User: The target is the CBM20 carbohydrate-binding domain of amylopullulanase from Thermoanaerobacterium thermosulfurigenes.

Target sequence: KPDVVPIKVIFNVTVPDYTPDAVNLAGTFPNATWDPSAQQMTKIDNNTYSITLTLDEGTQIEYKYARGSWDKVEKDEYGNEFASNRKVTIVNQGNNEMTINDTVYRWRD

Starting 68-residue minibinder: MVDLDELSEEETEEFIEASAETAADFPGPDAKNVMQNYFAKNGVNPGDYDTYEDQIEDALEEVRRRRQ

Predicted starting complex, target first:
């Protein structure tokens, strides 16, 4: 029996109204390791972007949202740099799916 | 993909210096993320960041010092 369960992970991010560019998901992904432009998210609402990835259950990932370069990476709601990357462990929330809902409050630029 | 221990000492030092040059202006954990991206784009195992962390951090500190 397989020890690895692939999970359909849906990342949804709400961004500031003024966000001018496409939004990307950067992180510890093997095919696009920390690339701020490779995993372009799809706009699904006025201020919401989404991407779906298949990731193994139990994997811990680190990630950040960026708009094509590290000059355009997210900052916290007070305009400060994050002390650490966003972190999540992949879990089965039902039907081998997981939904992550994040908010970007500010961009570095 | 190659590991850094598959390179000569001189090649490893040069690669680490080059990756630090890409990352030196970025704050917080971003420098590490940028350098791991540089590793991957050049076919080097991004996990080697952790293996060579002390040497990498020294290089990054030196690049930042030179730019001040």

What is the site like?

Model: It is mostly loops. The target offers aromatic surfaces at Trp34 and Trp70, positive charges at Lys64 and Arg108, and negative ones at Asp35 and Glu81. The binder meets them mainly with helix 2 and the preceding loop. All structures and binding effects here are computed predictions, not experimental measurements.

User: What happens with P27N, P29L and N37V together?

Model: Predicted affinity decreases sharply. Originally, binder Pro27 in the loop rests against target Glu81 and Arg108. On helix 2, binder Pro29 meets target Ala83 and Ser84, and binder Asn37 hydrogen-bonds to the backbone of target Thr33. The new design has no reliable placement, and no single swap can be blamed. The start remains the running best.

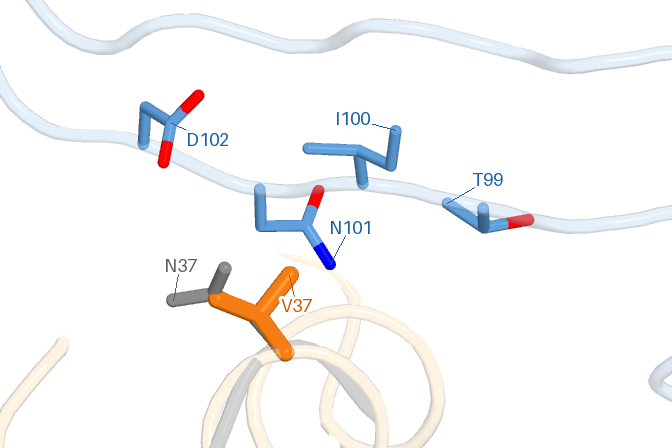
N37V, with the old binder overlaid on the new pose, shows the old side chain in gray, the new in orange, and target Thr99, Ile100, Asn101 and Asp102 in blue. Dashes in these pictures mark polar contacts in a single prediction; the text follows the consensus of the predictions, so the two can differ.

User: What about N37M?

Model: Predicted binding is improved, making this the running best. Binder residue 37 gives up its hydrogen bond to target Thr33 but keeps touching Trp34 and now reaches Asp35 and Pro36. Methionine's long, flexible, nonpolar side chain probably covers this target loop well enough to outweigh the lost bond.

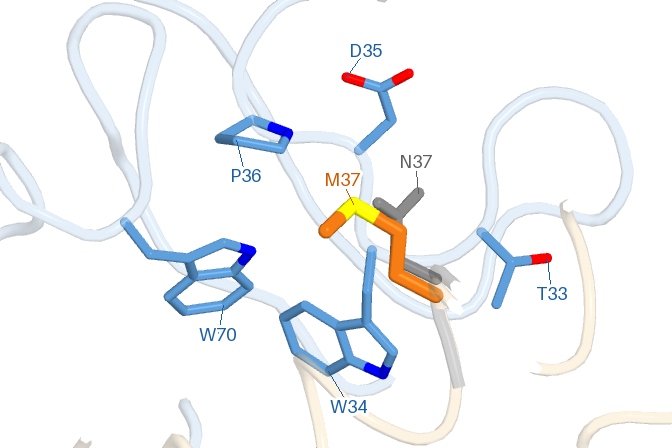
N37M is shown with target Thr33, Trp34, Asp35, Pro36 and Trp70.

User: And adding A40Y?

Model: That design slightly underperforms in silico and is dropped. Binder Ala40, on helix 2, touches target Thr33. Tyrosine also reaches target Asn31 and Ala32, hydrogen-bonding to the Asn31 backbone. However, binder Met37 loses target Pro36, so accommodating the ring may cost useful packing nearby.

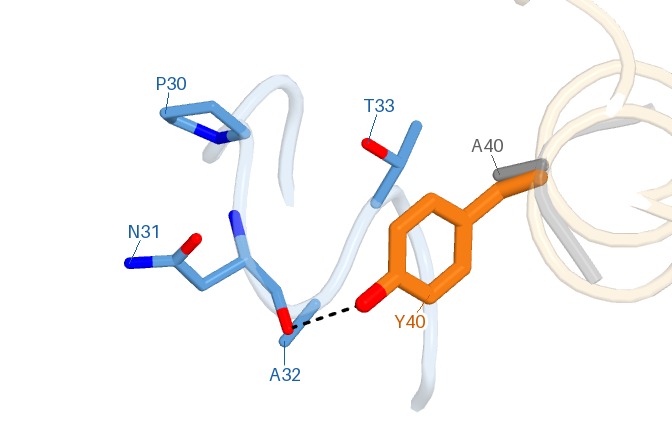
A40Y is shown with target Pro30, Asn31, Ala32 and Thr33.

User: How does N33Y fare?

Model: Predicted binding is greatly reduced. Binder Asn33, on helix 2, nestles against target Trp34 and Trp70 while hydrogen-bonding to Asn85. With tyrosine, the binding arrangement becomes uncertain. The ring is plausibly too bulky for this spot, and asparagine stays.

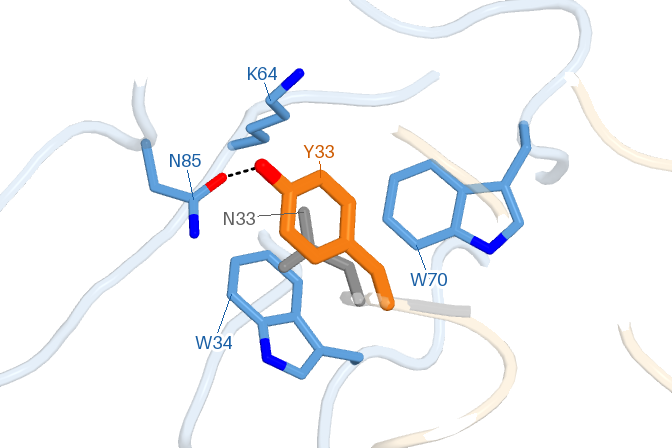
N33Y appears with target Trp34, Lys64, Trp70 and Asn85.

User: What does P29M do?

Model: Predicted affinity decreases steeply, so proline is kept. In the running best, binder Pro29 only grazes target Phe82 and Ala83, and methionine yields no dependable complex. Such light contacts do not explain the loss; proline's rigidity may help shape this early part of helix 2.

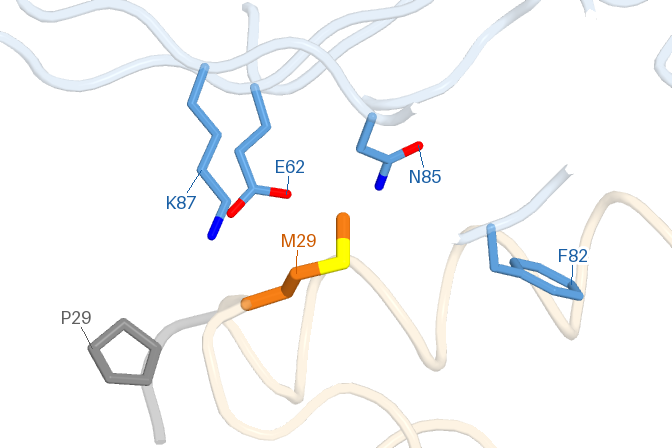
P29M is shown with target Glu62, Phe82, Asn85 and Lys87, the old binder overlaid on the new pose.

User: How about D30I, N33S and M37Q?

Model: The design underperforms by a wide margin in silico and is discarded. Binder Asp30, on helix 2, forms salt bridges with target Lys64 and Arg108, which isoleucine cannot do. Serine shortens binder residue 33, and glutamine makes residue 37 more polar. Any of these could matter, and the new contacts are too uncertain to read.

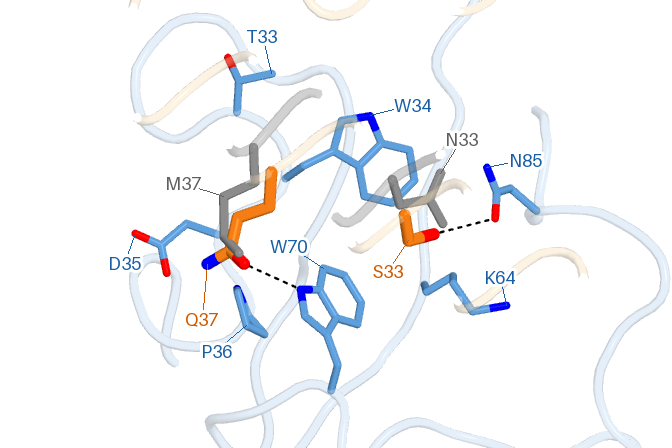
M37Q and N33S appear with target residues including Trp34, Pro36, Trp70 and Asn85.

User: And P29Y?

Model: Predicted binding is strongly reduced. Binder Pro29's light touch on target Phe82 and Ala83 gives way to an unresolved interface. An aromatic ring fares like flexible methionine, suggesting that proline's compactness or backbone constraint matters. Proline stays.

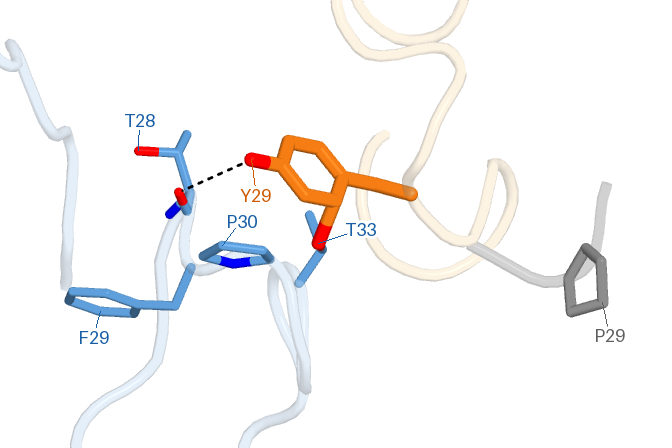
P29Y is shown with target Thr28, Phe29, Pro30 and Thr33, the old binder overlaid on the new pose.

User: What comes of P27D, M37Y and A40T?

Model: Predicted binding is essentially unchanged, so the running best stands. Binder Tyr37 covers the same target residues as methionine, and binder Thr40 still touches target Thr33. Binder Asp27 trades proline's packing for a negative charge near target Glu81.

Salt bridges from binder Asp30 to target Arg108 and binder Lys41 to target Asp35 disappear, while Arg108 gains contacts with binder Phe26 and the Asp25 backbone. Gains and losses may cancel.

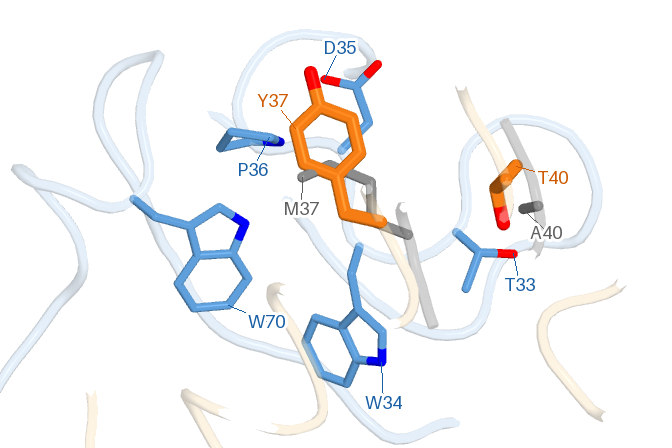
M37Y and A40T appear with target Thr33, Trp34, Asp35, Pro36 and Trp70.

User: What about D30R with N33I?

Model: There is a large decrease in predicted affinity, and neither swap is kept. Arginine puts a positive charge where binder Asp30 pairs with target Lys64 and Arg108, while isoleucine's side chain cannot hydrogen-bond to target Asn85. Both are plausible causes, but no trustworthy arrangement emerges to check them against.

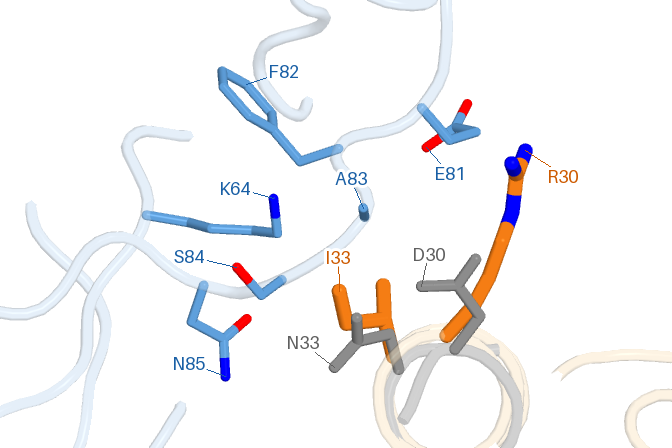
N33I and D30R are shown with target residues including Lys64, Glu81 and Asn85, the old binder overlaid on the new pose.

User: And D30Y, N33Y and P46N?

Model: This design heavily underperforms in silico and is set aside. It cannot be placed with confidence. It removes binder Asp30's charge and replaces binder Pro46 on helix 3, which touches target Thr33 in the starting design. Since N33Y alone causes a large predicted loss, the other swaps cannot be judged here.

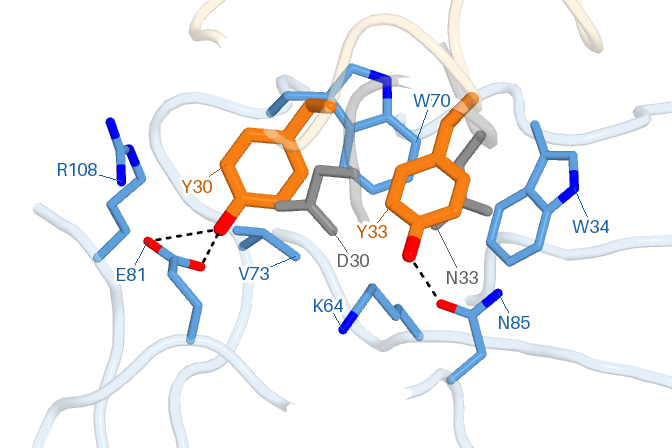
D30Y and N33Y appear with target residues including Trp34, Lys64, Trp70, Asn85 and Arg108.

User: How do V34Y and M37P fare?

Model: Predicted binding is much reduced, leaving the running best in place. There, binder Val34 lies against target Trp70, and binder Met37 spans target Trp34 to Pro36. After the swaps, the docking is uncertain. Tyrosine may crowd Trp70, and proline may distort helix 2, but their effects are not separated.

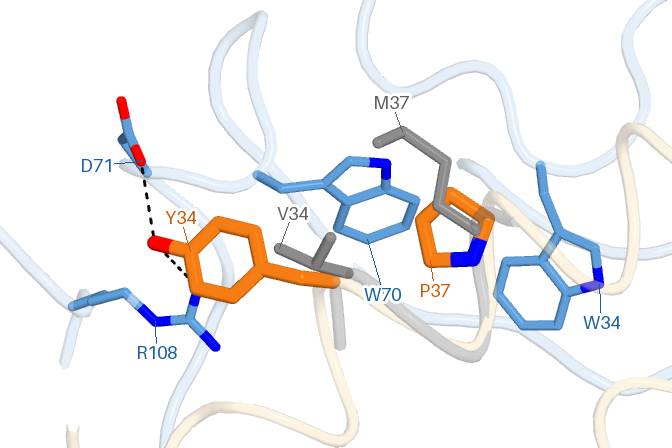
M37P and V34Y are shown with target Trp34, Trp70, Asp71 and Arg108, the old binder overlaid on the new pose.

User: What happens with M35Q and Q36L?

Model: Predicted affinity increases, and both helix 2 swaps join the running best. Binder Gln36 only brushes target Thr33 and Trp34, whereas leucine settles against Trp34. Binder residue 35 has no consistent target contact either way. Binder Pro29 also regains target Ser84, and binder Lys41 adds packing against target Asp35. Nonpolar leucine on an aromatic ring is a likely explanation, though neither swap is tested alone.

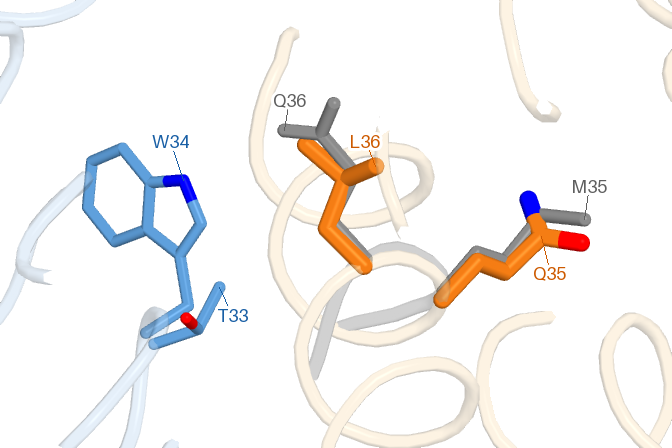
Q36L and M35Q appear with target Thr33 and Trp34.

User: What does G47D do?

Model: Predicted binding is reduced, so this design is not adopted. Binder residue 47, on helix 3, makes no lasting target contact as glycine or aspartate. Binder Met37 gains target Trp70 but loses Pro36, and binder Lys41 loses its packing against target Asp35. The effect may be indirect, through a small shift in the binder.

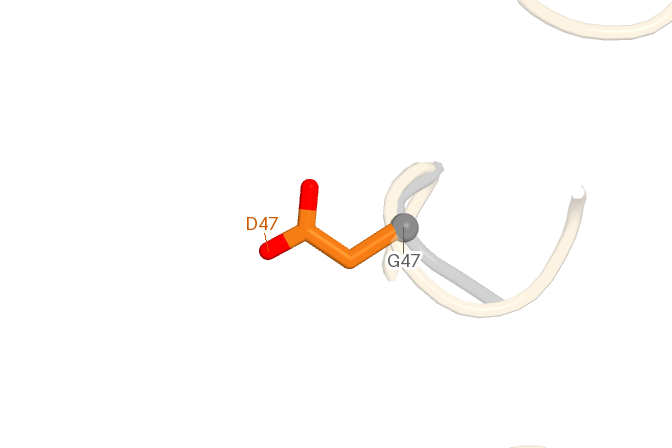
G47D is shown, with no target residue close enough to draw.

User: And S19A, G47D and E57L together?

Model: The combination slightly outperforms the running best in silico and replaces it. Binder residue 19 lies on helix 1, and 47 and 57 on helix 3. None steadily touches the target before or after, so contacts do not explain the gain. Because G47D alone underperforms, S19A, E57L or both presumably compensate, perhaps by stabilizing the helices.

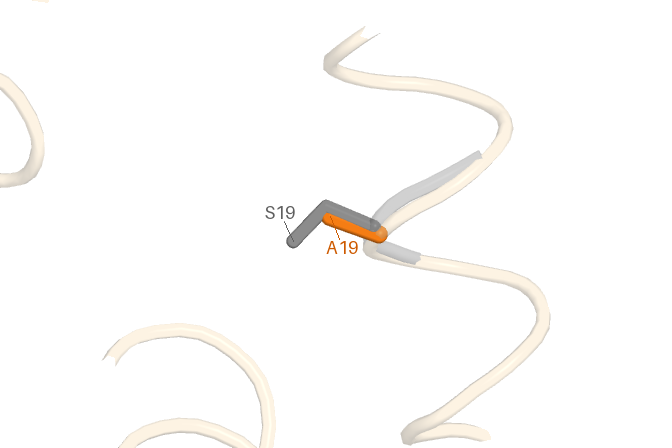
S19A is shown, with no target residue close enough to draw.

User: Which design is best overall?

Model: The one carrying S19A, M35Q, Q36L, N37M, G47D and E57L. Its predicted binding is greatly improved over the start, with moderate confidence in the modelled interface.

Final sequence: MVDLDELSEEETEEFIEAAAETAADFPGPDAKNVQLMYFAKNGVNPDDYDTYEDQILDALEEVRRRRQ

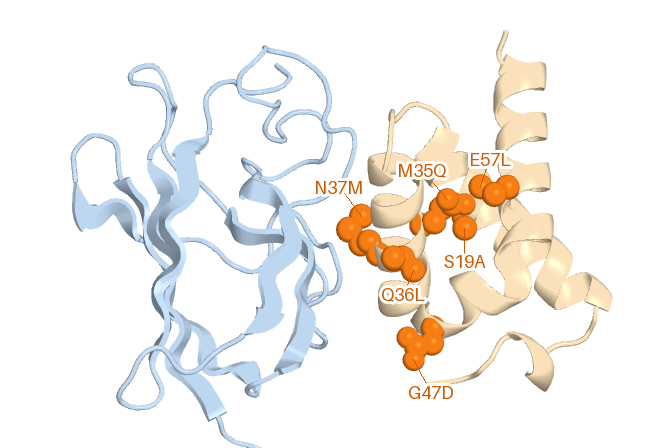
The final complex shows the target in pale blue and the binder in pale orange, with side chains that differ from the start as orange spheres.

User: What does this target want from a binder?

Model: The predictions favor nonpolar cover for its tryptophans: binder Phe26 and Val34 on target Trp70, binder Leu36 on target Trp34, and binder Met37 across both. Tyrosine at binder position 37 appears tolerable, at least in combination.

They also favor keeping compact polar partners: binder Asp30 for target Lys64 and Arg108, and binder Asn33 for target Asn85. At the edges, the best design retains binder Pro27, Pro29 and a small Ala40, with Lys41 facing target Asp35.

The clearest things to avoid are large replacements for binder Pro29 and tyrosine at binder position 33. Replacing binder Asp30, enlarging Val34 or putting proline at 37 also looks unfavorable, though that evidence comes only from combined swaps.